# Design review: a minibinder against integration host factor subunit beta

A tryptophan flanked by arginines sits on a strand of the target, the beta subunit of the bacterial DNA-bending protein integration host factor. An 88-residue minibinder is modelled against this site. All structures and binding effects described here are computed predictions, not experimental measurements.

Target sequence: MRRQDAVRYISRQTGLEAAKVRAVLEHLLEFIQEHVARGERVDFRGFGSFFLRWRRPRMARNPRTGDPVPLGERYVPDFKPSPKFVKRVRKP

Starting binder: SPADELKRLLKEAKTPEEKAKKFAEWLKKHGYSDSEASTLVEQLRIVMDNAKRSGRPQEMAEDAPDPNIIIFIRVNPDGTASAHQERQ

Co-folded model of the target and the binder:
């Protein structure tokens, strides 16, 4: 599912114009990126939180060759689902 | 747990400098390298300063030594701090 599929679905469910839905969605995604990049947490109750996480140095693998690649310490964007979201996931 | 110990240390520390010192000691005890500890202590100082200046709680998140654990540290504008951990 791509962004345009979500825009179409939301437009149908709300009756809002697709162009306005797209603009709101794009601004929401940009808001999350800007705040997380500055180290600020963005929390959506009942859904989850976006935040910046410090990662320890570790050894990874090149997925194409399998060769070891050292990764230094780094900051990455991360997402933690809320308990409500986790419970919603179908069990195996 | 490591996060419970960190929470206790941050509560006992009265000043930002004491919190930074206790965090550095905790990091060393839990197997972080000198480079990792330096980075994380500096991040804690930034978070404490930001909380005070903004008047809003601030938070940082870092890997624990256990790769399945994330440690969160929250700092309030009044300088109080807490920690907790979550499993990935």

The binder's first strand pairs with the target backbone at that tryptophan, W54, and its third helix lies against the same residue. Each round modifies the working design, the best so far, and every substitution is in the binder.

## Round 1: E62→M

With E62→M, affinity for the target is predicted to increase. This first-strand position rests against target W54 both before and after. Methionine plausibly offers the indole ring a better nonpolar neighbour than charged glutamate does. M62 enters the working design.

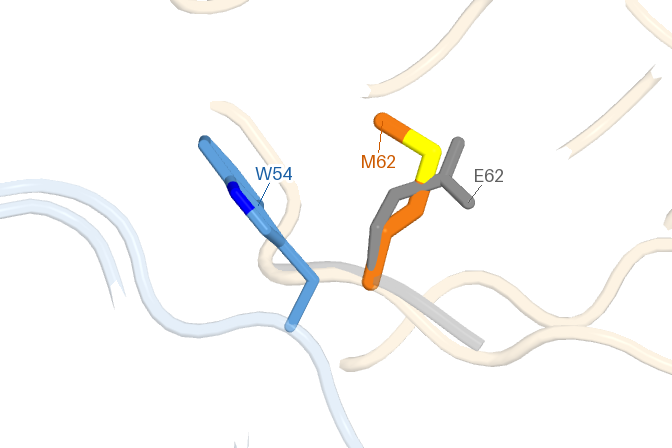
E62→M beside target W54, with the old side chain in gray, the new one in orange and the target in blue. Dashes in these pictures mark polar contacts in a single prediction; only those that persist from model to model count as bonds in the text.

## Round 2: M62→G and P65→E

The pair M62→G and P65→E is worth a look, because it is predicted to impair binding severely. The variant has no reliable placement on the target. Glycine removes the side chain touching target W54 and may loosen the strand, while replacing proline may alter a loop whose backbone bonds to target R56. Neither is kept.

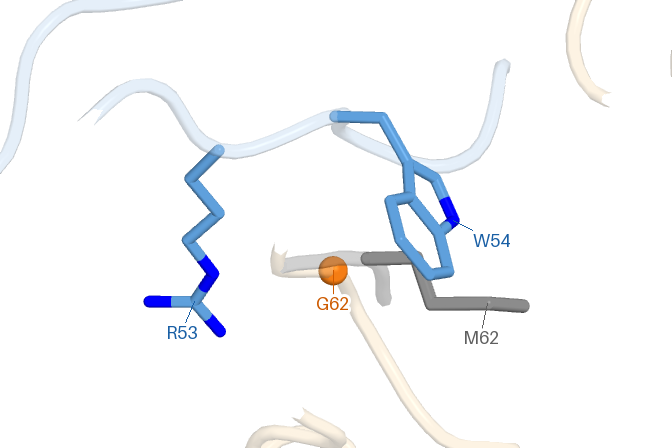
M62→G with target R53 and W54.

## Round 3: Q43→R and E59→D

If the binder is given Q43→R and E59→D, it is predicted to bind better. On the third helix, position 43 trades a hydrogen bond to target Y75 for one to the backbone of target G39. On the first strand, the shorter aspartate preserves the salt bridge to target R41 and adds packing against it. Either could supply the gain, and both carry forward.

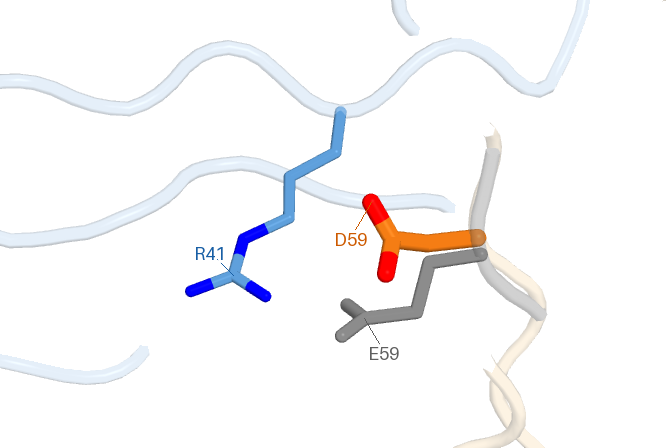
E59→D beside target R41.

## Round 4: Q58→H

Bearing Q58→H, the binder is expected to bind with about the same strength. The first-strand glutamine only grazes target E40, and histidine finds no lasting partner, so little seems to be at stake. The working design keeps Q58.

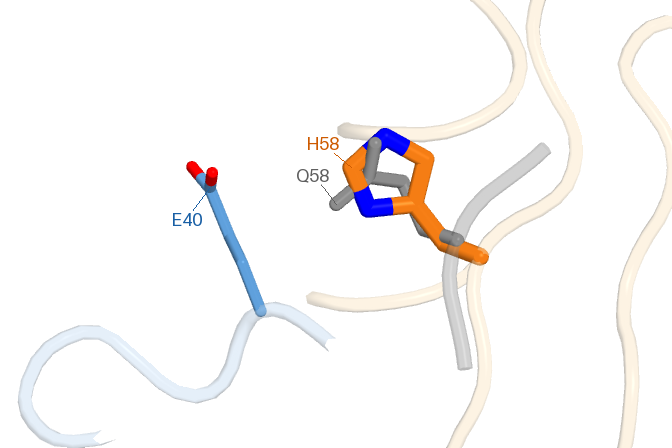
Q58→H near target E40.

## Round 5: Y32→I and S35→M

After Y32→I and S35→M, affinity is expected to fall sharply, and the modelled complex becomes uncertain. In the working design, loop residue Y32 leans on target W54 and helical S35 hydrogen-bonds to target E73. Losing the aromatic ring, the serine hydroxyl or both could explain the fall. The pair is dropped.

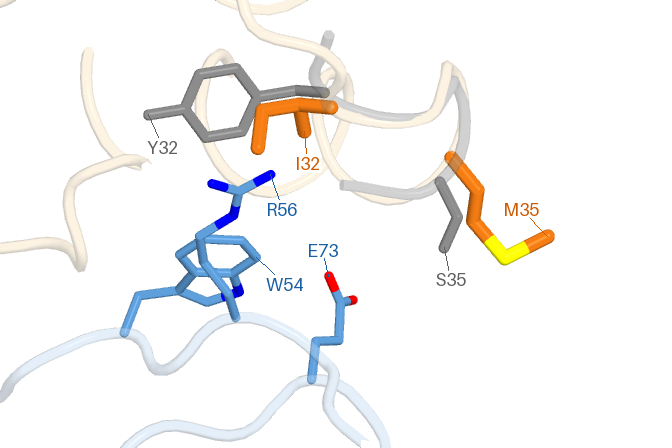
Y32→I and S35→M with target W54, R56 and E73.

## Round 6: M62→F and E86→T

M62→F with E86→T deserves attention, because it greatly weakens predicted binding, leaving no dependable bound arrangement. Rigid phenylalanine may fit against target W54 less readily than flexible methionine. On the third strand, neutral threonine cannot maintain the salt bridge to target K80. The two effects cannot be separated, and the working design stands.

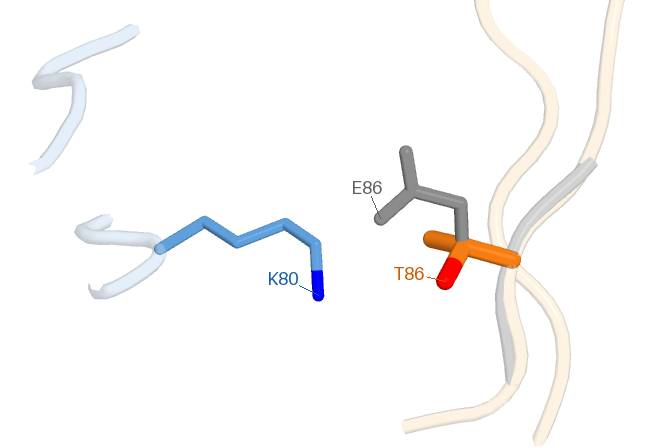
E86→T near target K80, with the variant laid onto the earlier design's pose.

## Round 7: E36→A, A64→G, I70→T and E86→D

Given E36→A, A64→G, I70→T and E86→D, the binder is expected to hold the target more tightly. Helical A36 still touches target W54, though contact with target P57 goes. On the second strand, T70 retains packing against target R53 and adds a hydrogen bond, suiting a partner that is partly aliphatic and partly polar.

Binder D86 keeps the salt bridge to target K80, position 64 still only brushes target R56, and binder A61 gains contact with target R53. The new hydrogen bond is an attractive explanation, but is not tested alone. All four substitutions are adopted.

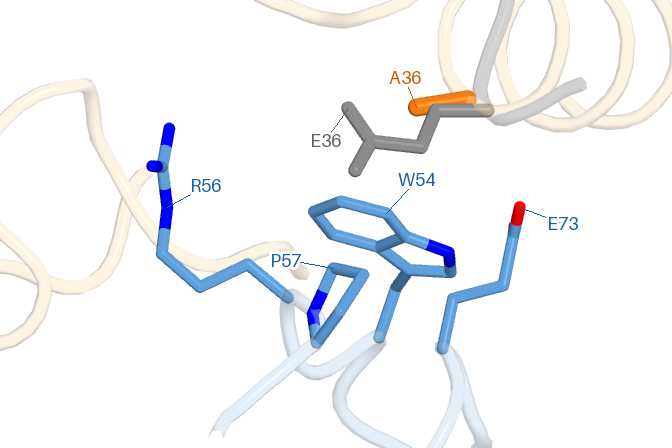
E36→A with target W54, R56, P57 and E73.

## Round 8: A36→R, D59→L, D63→Q and G64→W

Carrying A36→R, D59→L, D63→Q and G64→W, the binder is predicted to bind far less strongly and cannot be placed with confidence. It loses the charges that pair D59 with target R41 and D63 with target R53 and R55. It also gains bulk near target W54 and R56, so lost attraction and crowding are both plausible. None is retained.

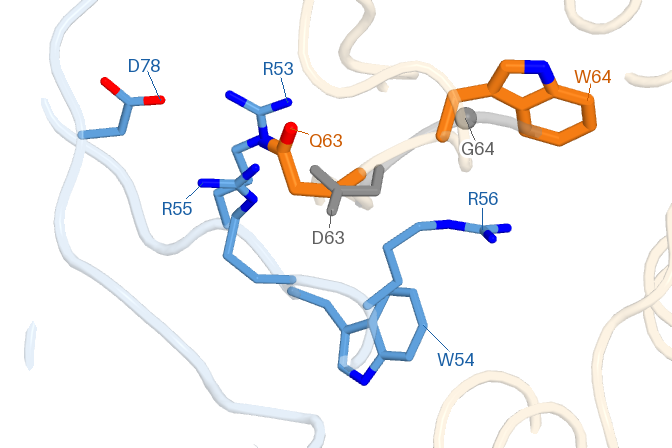
D63→Q and G64→W near target R53 to R56 and D78, with the variant laid onto the earlier design's pose.

## Round 9: I46→E and P65→R

With I46→E and P65→R, computed affinity rises. Helical position 46 has no persistent target contact in either form, and loop position 65 stays at the fringe of target R56. Elsewhere, binder G31 gains a backbone hydrogen bond to target R56. The substituted residues' own contacts do not explain the improvement. Both join the working design.

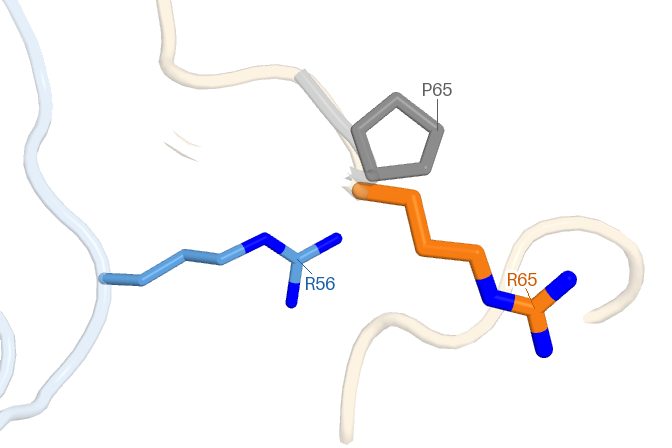
P65→R near target R56.

## Round 10: H30→T, M62→L, D63→Q and F72→S

The set H30→T, M62→L, D63→Q and F72→S merits a look, because it badly impairs modelled binding and yields no trustworthy complex. Binder H30 scarcely reaches target R56, but M62 contacts target W54 and F72 lies against target F51. Losing that aromatic pairing and the D63 salt bridges seems costly, though blame cannot be apportioned. The set is discarded.

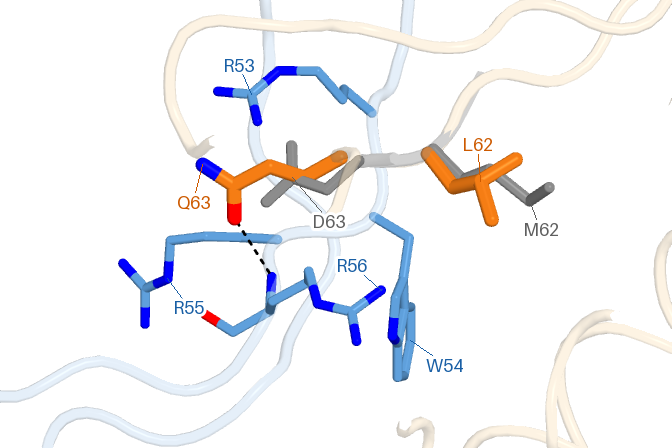
D63→Q and M62→L with target R53, W54, R55 and R56.

## Round 11: D63→I, R65→I, T70→L and R74→K

If the binder receives D63→I, R65→I, T70→L and R74→K, it is expected to bind much worse, with its position on the target unresolved. Nonpolar side chains at 63 and 70 cannot reproduce the salt bridges and hydrogen bond around target R53 and R55, a likely cost. Position 65 is peripheral, and lysine at 74 preserves a positive charge previously close to target R41. The working design is unchanged.

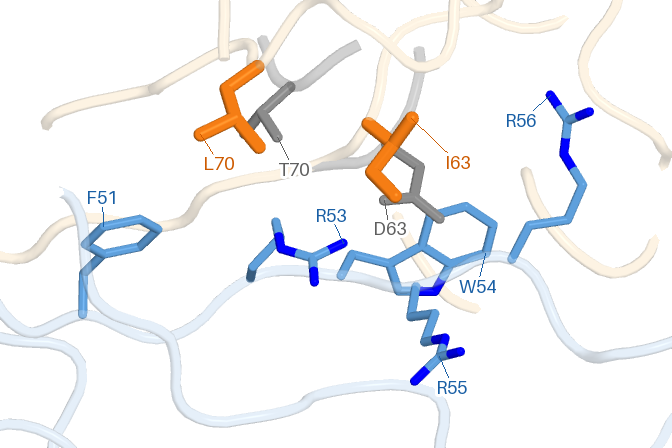
D63→I and T70→L with target F51 and R53 to R56.

## Round 12: T39→H

Bearing T39→H, the binder has roughly unchanged predicted affinity. This third-helix position switches its hydrogen bond from target E73 to target Y75, against which it still rests. Binder S35, R43 and A61 lose contacts with target E73, G39 and R53, respectively. The new bond may offset those losses, but T39 stays.

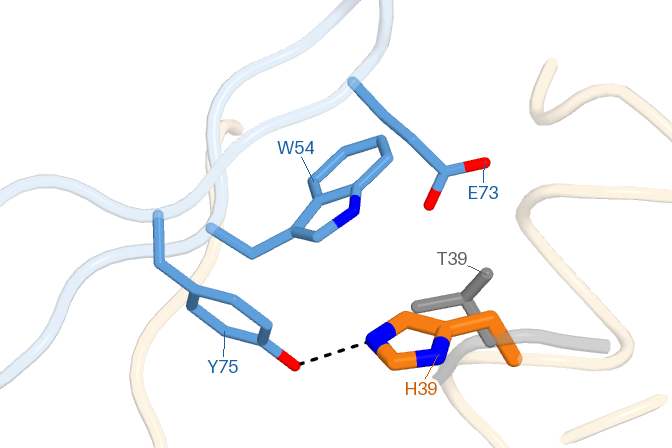
T39→H with target W54, E73 and Y75.

## Round 13: T39→L, L40→W, A61→F and D63→W

In the event of T39→L, L40→W, A61→F and D63→W, affinity is predicted to drop steeply. No convincing bound structure emerges. Three large aromatics replace residues already in contact with target W54, which suggests overcrowding. The hydroxyl that bonds to target E73 and the binder's charge at 63 also disappear. None carries forward.

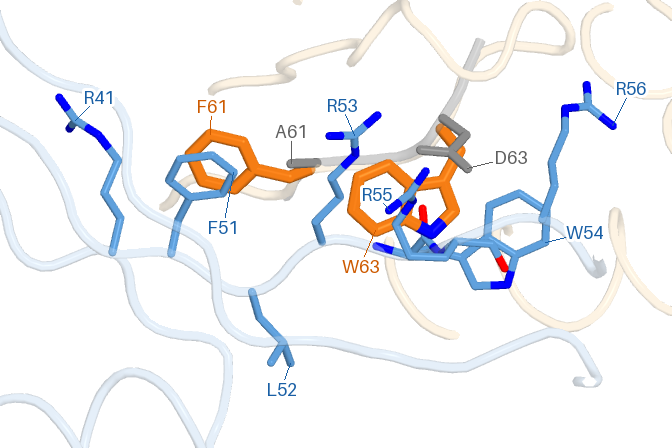
D63→W and A61→F near target R41 and F51 to R56, with the variant laid onto the earlier design's pose.

## Round 14: A36→G and M62→S

A36→G with M62→S is worth examining, because it is expected to weaken binding greatly. Serine still meets target W54, but glycine hardly reaches it, and binder G31 loses its backbone bond to target R56. Thinner nonpolar cover for the tryptophan is a reasonable explanation, and glycine may also destabilize the helix. A36 and M62 remain.

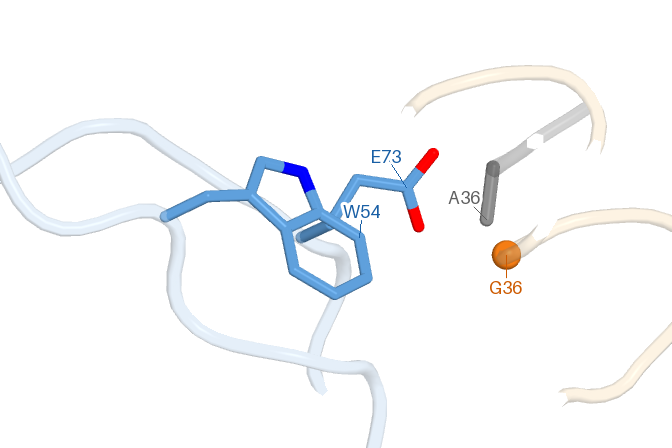
A36→G with target W54 and E73.

## Round 15: A36→E and T70→I

Given A36→E and T70→I, both returns to starting residues, the binder is predicted to bind far worse. It shifts on the target: position 36 leaves target W54 to skim target R74, and position 70 leaves target R53 for target L71. Binder G31 and Y32 lose contacts with target R56, as does binder A61 with target R53. This suggests that A36, T70 or both help seat the working design, which keeps them.

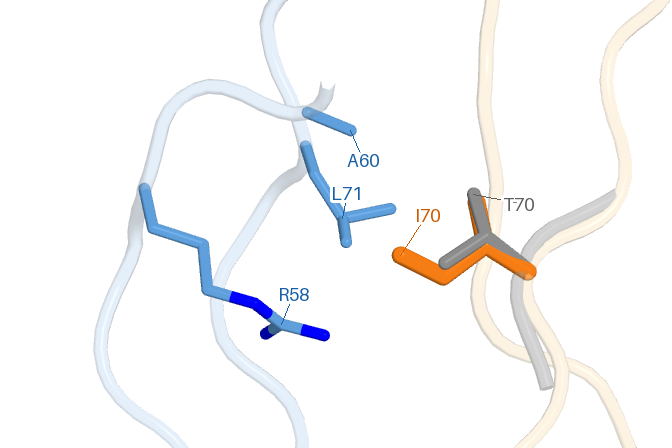
T70→I with target R58, A60 and L71, with the old binder laid onto the new pose.

## Round 16: Q58→R and D63→T

Bearing Q58→R and D63→T, the binder is predicted to bind much less strongly. Position 58 remains marginal beside target E40. T63 preserves backbone pairing with target W54 and hydrogen-bonds to target R53, but the salt bridges to target R53 and R55 vanish. The third helix also loses contacts with target G39, E73 and Y75. The missing charge is the likelier cause, although the added arginine may contribute. Neither is adopted.

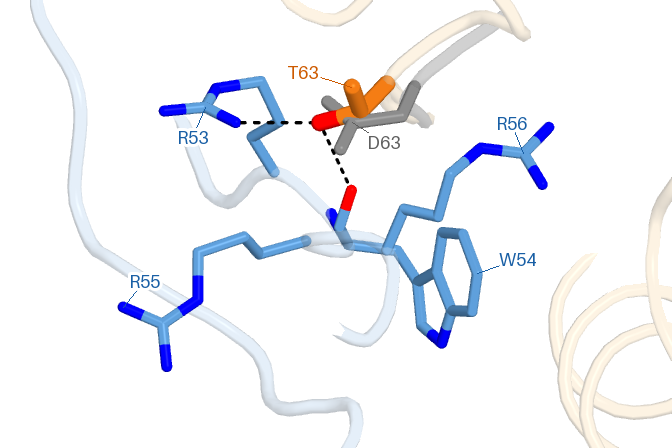
D63→T with target R53, W54, R55 and R56.

## What the target wants from a binder

The best design overall is the working design from round 9, with far better predicted binding than the start and a confidently modelled interface. It carries E36→A, Q43→R, I46→E, E59→D, E62→M, A64→G, P65→R, I70→T and E86→D.

Final binder: SPADELKRLLKEAKTPEEKAKKFAEWLKKHGYSDSAASTLVERLREVMDNAKRSGRPQDMAMDGRDPNITIFIRVNPDGTASAHQDRQ

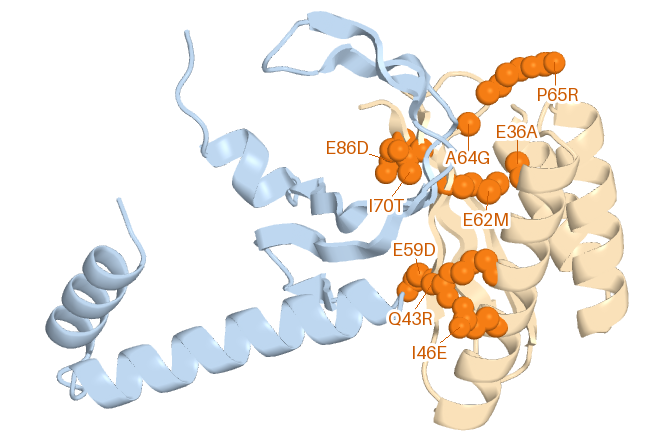
The final complex, with the target in pale blue, the binder in pale orange and side chains that differ from the start as orange spheres.

The predictions favor a binder strand that pairs with target W54 through the backbones of A61 and D63, while binder Y32, A36, L40 and M62 surround the tryptophan with largely nonpolar surface. Of the adopted substitutions, only methionine at 62 shows its benefit alone. Nearby, the binder's aromatic F72 meets target F51.

Around this centre, they favor acids facing the target's basic residues: aspartate at 63 for R53 and R55, at 59 for R41, and at 86 for K80. Small hydroxyl side chains serve at 70, facing target R53, and at 35 and 39, facing target E73, although histidine is tolerated at 39. Binder R43 reaches the backbone of target G39.

The predictions argue against replacing binder D63, stripping side chains from around target W54, or crowding that tryptophan with large residues. Every variant lacking D63 fares far worse, but all these warnings come from combined substitutions, so the cost of each individual change remains an inference.